Editing a minibinder against Sporichthya shikimate kinase

The starting design is an 87-residue minibinder that lays its first helix across a helical surface of shikimate kinase from Sporichthya.

Target sequence: MERIALLGLMGSGKTTVGERLALRLGWTYRDNDGELLARFGASAAQLKDRNGLDALHAAEAAVLLDLLNSEERSVLTAAASTVESLTCRRVLAERAFVVWLRADARTLAARATEGSGRPWNDDVEAQLRTQVEYRYPLLEQLADLTVDTTDLDGERVAEQIAEAVSSPVVSSPAGVPAAAGPRRGRPARHAG

Starting binder: MDDKKEKMEKFKFNFLVEFYLFKFFYKNGLSPGDFDEESLKSLLKTFKFFKTFSEDDRKKFLDEFLEKYPGDDGEVAKFFIDFFLNN

A model of the two together, with the target as the first chain:
């Protein structure tokens, strides 16, 4: 196992979980927002405001692909939009152990607005429900492991992921047809 | 002057997105023909945007871009520039 990719919508805890998981494993941590800033000299918000949402999503996909092209052992976070890219999904499936940090839209909206105390307009939860509709079927098919984060703190989530990576007997049944052998050609079964 | 800088920043953004996608395909042995139609349209749009700058600004940008990518990435950057300018 050489690379773990954390996927999930805004509010799912990807950064906290990713940092703690990388620390547990002794691996490099690659944050999608930080890697975007390093390459483009601007934050996601600045790029969205300046270049538009579709352009931002293209940049986020490009960053993910560049990170997946490395041979570095790392825990990385992927921008939530990247799951909509067929190319990103194929490369993730080929080159990473994919973990979906799952929660429902109401929980995600509460977490996303909690830090400021600012009343968010109704659009936050509505936007997240729209993203759930588009993205969750794709995440379900892509993920090697799904962790429900509703009632777990980031350390407990990181612990669960680390344990699952060490014992790949059963990750998460996705309800897919059996038969294809290992789910991906890249993640090897651990000897332990 | 601020408008010119903002215009160049928008161009640079589009150019860099396409460079990193090209770099991915190049390092994985895939040809530029593996780009889907939308990606090729985006590249052409970025090239047309590039042509709206003065010749001096275009040369300065390409020189600065190449300076940022020494070594193996520099070879990819040169190949991308050739691909970009000839489409």

The binder's Phe13, Leu16 and Val17 gather around target Phe40, with Phe13 and Val17 also covering nearby alanines. Further along, binder Phe24 rests against target Leu65, Asn69 and Val91, flanked by polar contacts from binder Lys23 and Asn28. All structures and outcomes here are computed predictions rather than measurements, and real binding may differ. Each mutant is made from, and compared with, the best design so far, called the incumbent.

1. What do K10E, F13S and F24M do together? Lys10 lies against target Arg50, Phe13 covers the patch around target Phe40 and Leu47, and Phe24 covers the one around target Leu65. Result: The mutant is predicted to bind far more weakly and is dropped. It has no reliable pose, plausibly because both patches lose an aromatic ring at once.

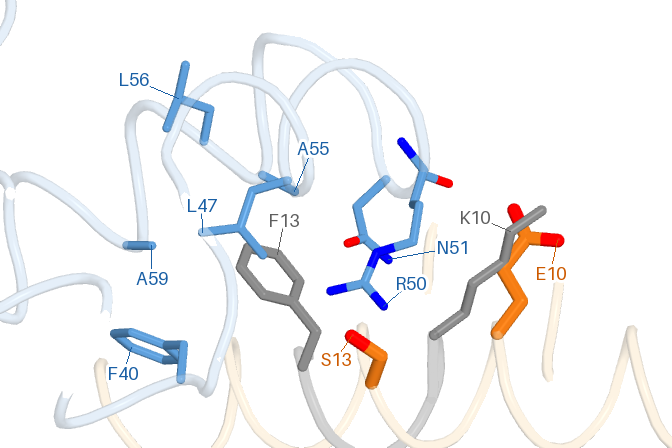
F13S and K10E near target Phe40, Leu47, Arg50 and Asn51, with old side chains gray, new ones orange and target residues blue. These views use one predicted model apiece and draw its polar contacts as dashes; the text goes by what most predictions agree on, which may be fewer bonds.

2. What follows from V17G and F24S? Val17 touches target Phe40, Ala58 and Ala59, while Phe24 meets target Leu65, Asn69 and Val91. Result: Much weaker binding is predicted, so the incumbent stays. No convincing placement emerges. Both edits remove nonpolar surface, and glycine may also loosen the helix.

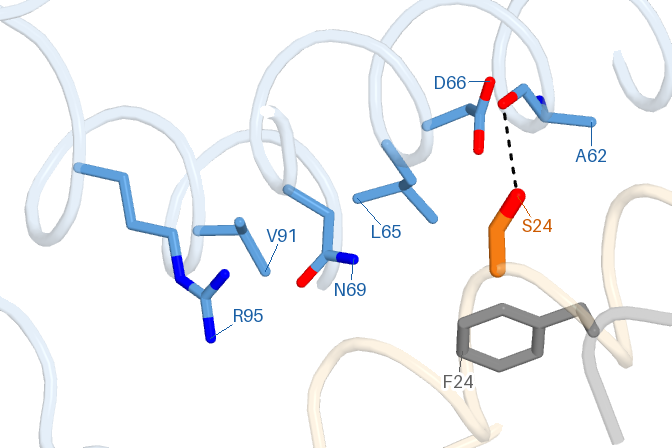
F24S among target Leu65, Asn69, Val91 and Arg95.

3. How do F13E, Y20F and L21I fare? Phe13 sits by target Phe40 and Leu47, Tyr20 by target Arg39 and Asp66, and Leu21 on target Ala62. Result: Predicted binding is about the same, and the edits are not kept. Glu13 still touches target Phe40 and Leu47, adding a salt bridge to Arg50 and a hydrogen bond to Asn51, which may offset the lost ring. Phe20 extends to target Phe40 and Ala62, while Ile21 only grazes that alanine.

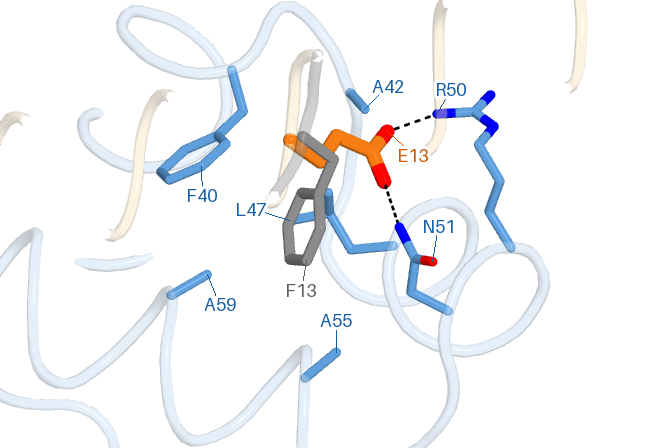
F13E beside target Phe40, Leu47, Arg50 and Asn51.

4. What is the effect of K27L, where the lysine just brushes target Asn69? Result: The mutant is predicted to bind about as tightly, and the incumbent stands. Leucine makes equally little contact, suggesting a peripheral position. A salt bridge appears between binder Glu9 and target Arg50 without evident benefit.

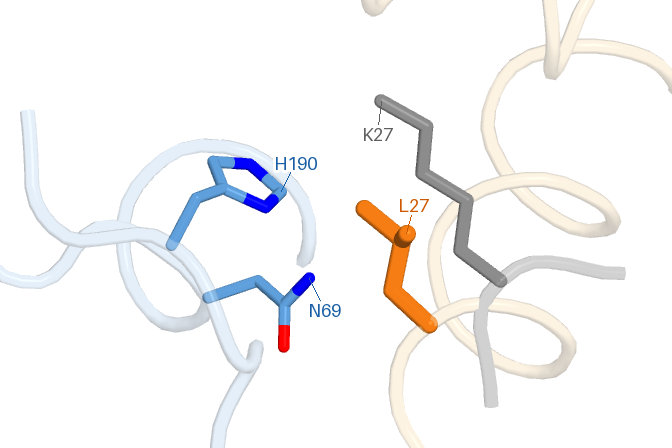
K27L with target Asn69 and His190.

5. What happens with F13H and Y20Q? The old rings contact the target's Phe40 patch and its Arg39 and Asp66, respectively. Result: This pair is predicted to bind far more weakly and is discarded. The binder cannot be placed with confidence. More polar side chains probably cover these surfaces poorly, though neither edit can be blamed alone.

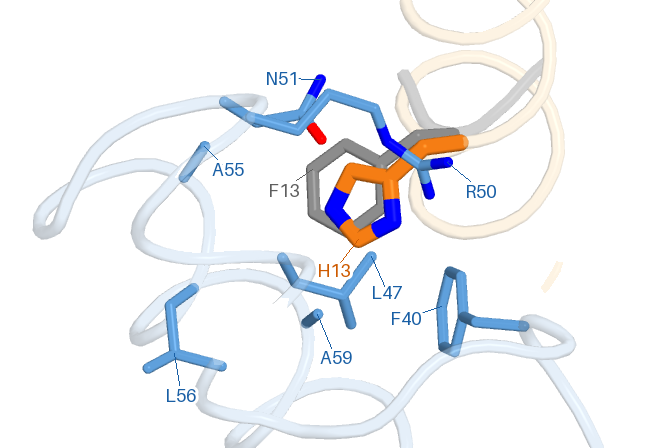
F13H, laid onto the earlier design's pose, near target Phe40, Leu47 and Asn51.

6. How does the design respond to N14K and S39H? Asn14 grazes target Asn51, and Ser39, in the binder's second helix, has no lasting target contact. Result: The mutant is predicted to bind more tightly and becomes the incumbent. Neither new side chain holds a steady contact with the target, so the contacts leave the gain unexplained.

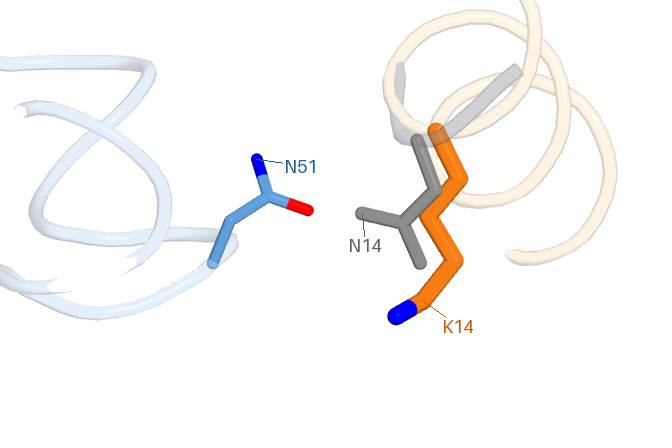
N14K near target Asn51.

7. What does L21I do by itself, given that Leu21 rests on target Ala62? Result: Predicted binding hardly changes, and leucine stays. Ile21 only skims the alanine, as in mutant 3, so close packing here seems to matter little.

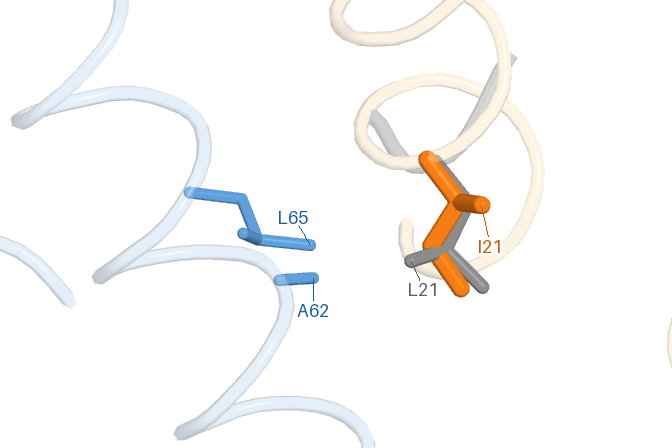
L21I beside target Ala62 and Leu65.

8. What comes of V17I with F24Q? Val17 lies on target Phe40, Ala58 and Ala59, and Phe24 on target Leu65, Asn69 and Val91. Result: The prediction is for far weaker binding, and both edits are set aside. Ile17 keeps the valine's partners, but Gln24 meets target Ala62, Leu65 and Asp66. The pose shifts, taking binder Phe13 off target Ala55 and Ala59, and binder Leu16 off target Phe40. The Phe24 ring may help hold the helix in register.

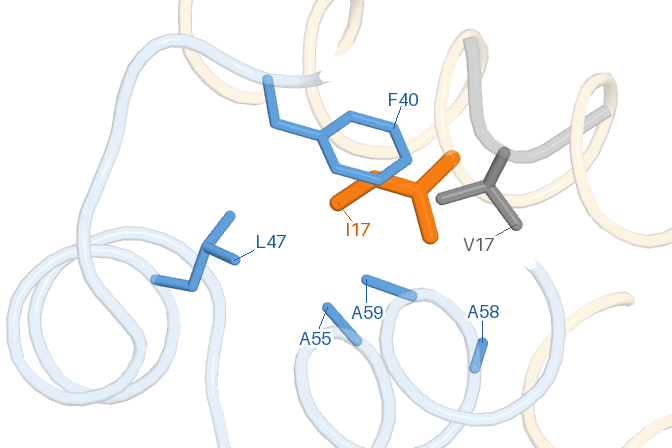
V17I among target Phe40, Leu47, Ala55, Ala58 and Ala59.

9. What if V17I is paired with F24I, changing the same contacts around target Phe40 and Leu65? Result: This mutant too is predicted to bind much more weakly, leaving the incumbent in place. No dependable pose is found. Being nonpolar may not suffice at position 24, since isoleucine lacks the ring's reach and flat face.

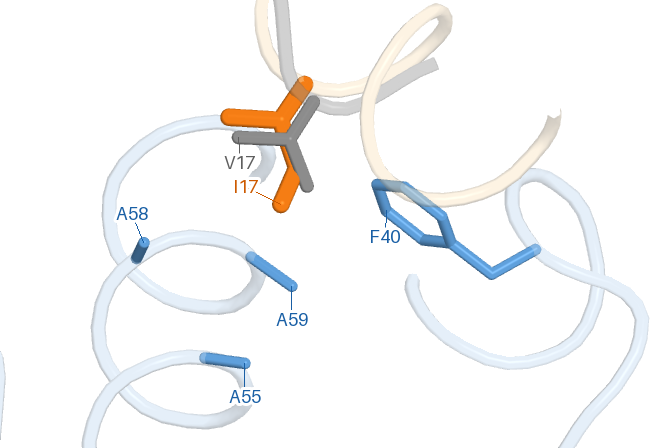
V17I with target Phe40, Ala55, Ala58 and Ala59.

10. How do K10E and L16F act together? Lys10 now lightly touches target Arg50 and Asn51, and Leu16 leans on target Phe40. Result: Binding is predicted to be far weaker, and neither edit is kept. Phe16 stays on target Phe40, Glu10 grazes target Asn51, and binder Tyr20 even gains packing. These contacts do not account for the loss.

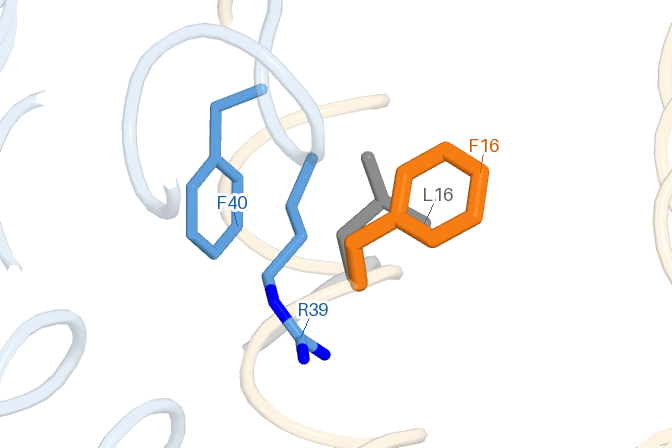
L16F beside target Arg39 and Phe40.

11. What does F13V do alone? Phe13 spans target Phe40, Leu47, Asn51, Ala55 and Ala59. Result: Tighter binding is predicted, and this mutant takes over as incumbent. Val13 retains target Phe40, Leu47 and Asn51, while binder Tyr20 now also reaches target Phe40. A ring is evidently unnecessary at position 13, and a compact nonpolar group may let the helix settle more comfortably.

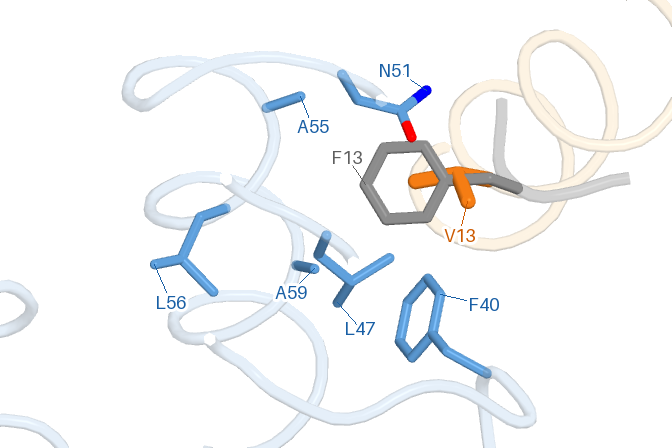
F13V near target Phe40, Leu47, Asn51 and Ala55.

12. What is the effect of F24H, K27I and N28L? Phe24 contacts target Leu65, Asn69, Val91 and now Arg95. Lys27 brushes target Asn69, and Asn28 hydrogen-bonds to target Asn69 and Arg95. Result: The trio is predicted to bind far more weakly and is rejected. His24 keeps target Leu65 and Val91 and hydrogen-bonds to Asn69, which binder Ile27 also touches, but Leu28 has no stable partner. A more polar ring and the loss of Asn28's bonds may both contribute.

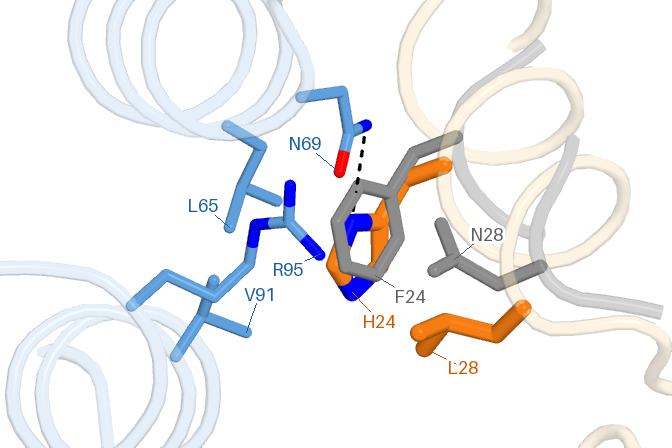
F24H and N28L with target Leu65, Asn69, Val91 and Arg95.

13. Where do L21Y and N28F lead? Leu21 at this stage just reaches target Leu65, while Asn28 bonds to target Asn69 and Arg95. Result: Predicted binding is essentially level, so the incumbent remains. Tyr21 settles on target Leu65 and Phe28 against target Arg95. The new packing may make up for the lost hydrogen bonds.

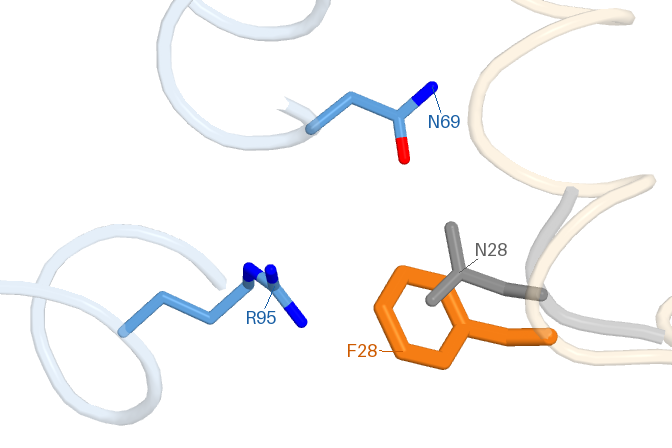
N28F beside target Asn69 and Arg95.

14. What do V17I, S31G and S42F produce? Val17 touches target Phe40, Ala58 and Ala59. Neither Ser31, in a binder loop, nor Ser42, in the second helix, steadily meets the target. Result: The mutant is predicted to bind more tightly, and all three edits carry forward. Ile17 adds target Ala55, Phe42 covers target Asp54, Ala55 and Ala58, and binder Asp36 hydrogen-bonds to target Ser85 and Thr87. Binder Val13 leaves target Phe40 and Leu47, and binder Lys23 loses its salt bridge to target Asp66. Small alanines leave room for bulky partners, and the wider footprint probably outweighs these losses, though no edit is isolated.

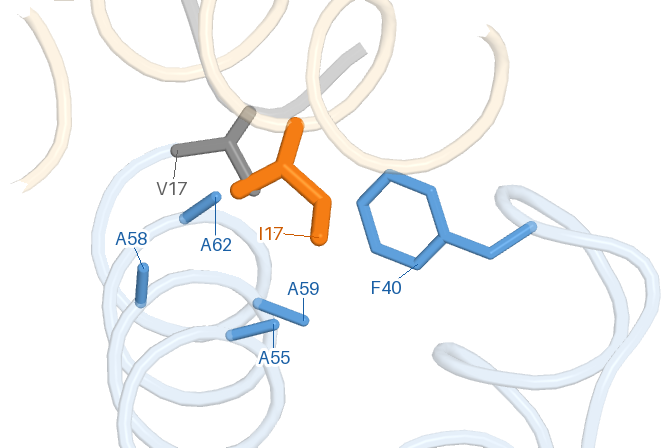
V17I among target Phe40, Ala55, Ala58, Ala59 and Ala62.

15. What about F11M, at a first-helix position with no regular target contact? Result: The mutant is predicted to bind about as well and is not adopted. Met11 has no steady target partner either, which likely explains the tolerance.

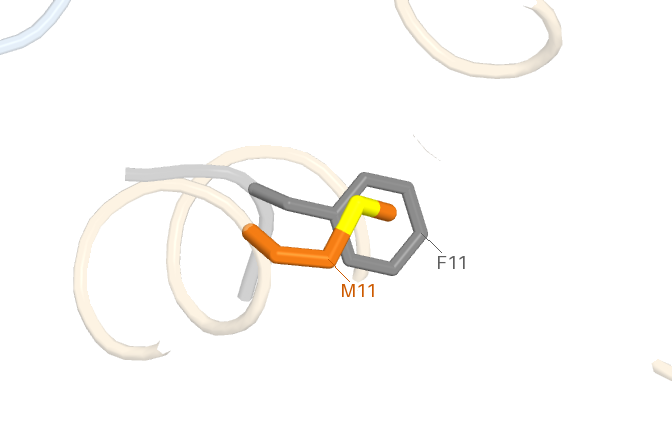
F11M, with no target residue close enough to draw.

16. How do K10F and F24W fare? The Lys10 backbone hydrogen-bonds to target Asn51, and Phe24 sits among target Leu65, Asn69, Val91 and Arg95. Result: The pair is predicted to bind more weakly, so the incumbent holds. Phe10 keeps the backbone bond and meets target Arg50. Trp24 bonds to the backbone of target Leu65 and reaches Thr87 but leaves Arg95, while binder Asp36 loses its bond to the target's Thr87 backbone. The larger ring may crowd this corner, although K10F could also be responsible.

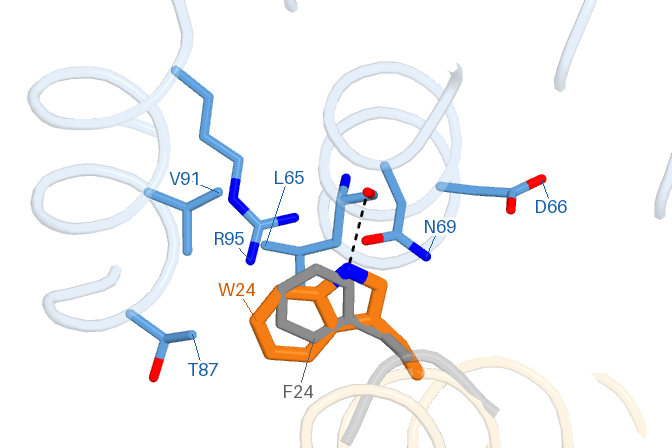
F24W among target Leu65, Asn69, Thr87, Val91 and Arg95.

17. What happens with L44E and F80L, in the binder's second and fourth helices, where neither old residue has a steady target contact? Result: Binding is predicted to be tighter, making this mutant the incumbent. Both new residues also stay off the interface. Elsewhere, binder Lys23 regains its salt bridge to target Asp66, and binder Lys14 and Asp36 hydrogen-bond to the backbones of target Asn51 and Leu86, respectively. The effect is presumably indirect, perhaps through the way the binder's helices fit together.

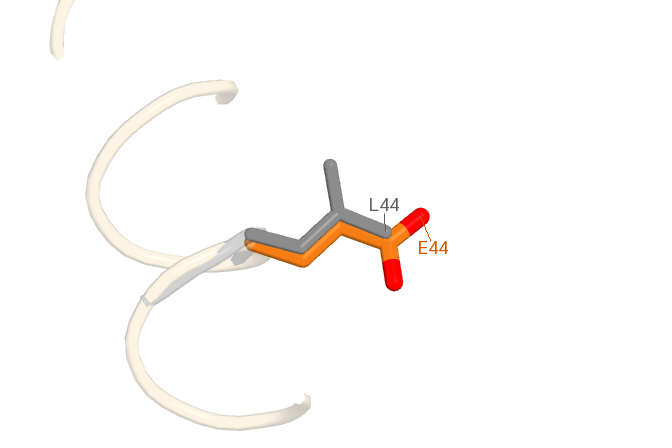
L44E, with no target residue near enough to show.

Mutant 17 is the best design overall and is predicted to bind far more tightly than the start, with a confidently modelled interface. It carries F13V, N14K, V17I, S31G, S39H, S42F, L44E and F80L.

Final binder: MDDKKEKMEKFKVKFLIEFYLFKFFYKNGLGPGDFDEEHLKFLEKTFKFFKTFSEDDRKKFLDEFLEKYPGDDGEVAKFLIDFFLNN

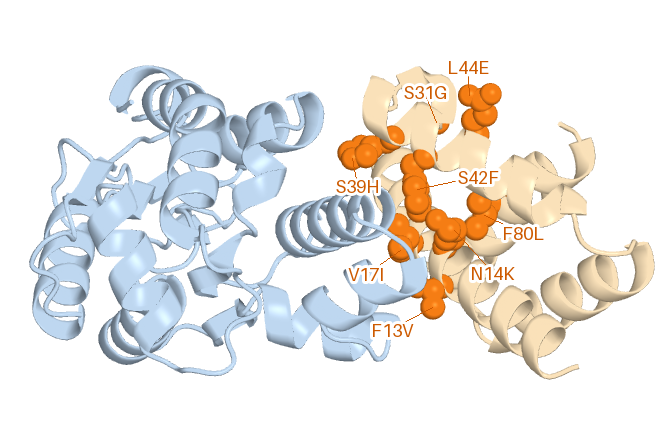
The final complex, with the target pale blue, the binder pale orange and side chains that differ from the start as orange spheres.

For this target, the predictions favor a nonpolar helix face running from target Phe40, across the alanines, to Leu65 and Val91. Binder Leu16, Ile17 and Leu21 supply aliphatic packing, with aromatic rings at positions 20 and 24. Phenylalanine is the safest choice at 24: every mutant replacing it is predicted to bind more weakly, although each carries other edits. At 13, valine is favored over phenylalanine, and glutamate appears tolerable when it pairs with target Arg50.

The predictions also favor support from the second helix, where binder Phe42 and His39 cover target Ala58, and polar partners around the rim. In the final design, binder Lys23 and Lys45 pair with target Asp66 and Asp54, and binder Asp36 bonds to target Ser85 through Thr87. Binder Asn28 bonds to target Asn69 and Arg95, though a ring there is tolerated alongside L21Y. The predictions argue against stripping nonpolar surface from several central positions at once, and suggest caution in replacing binder Lys10, which changes only in mutants that fare worse.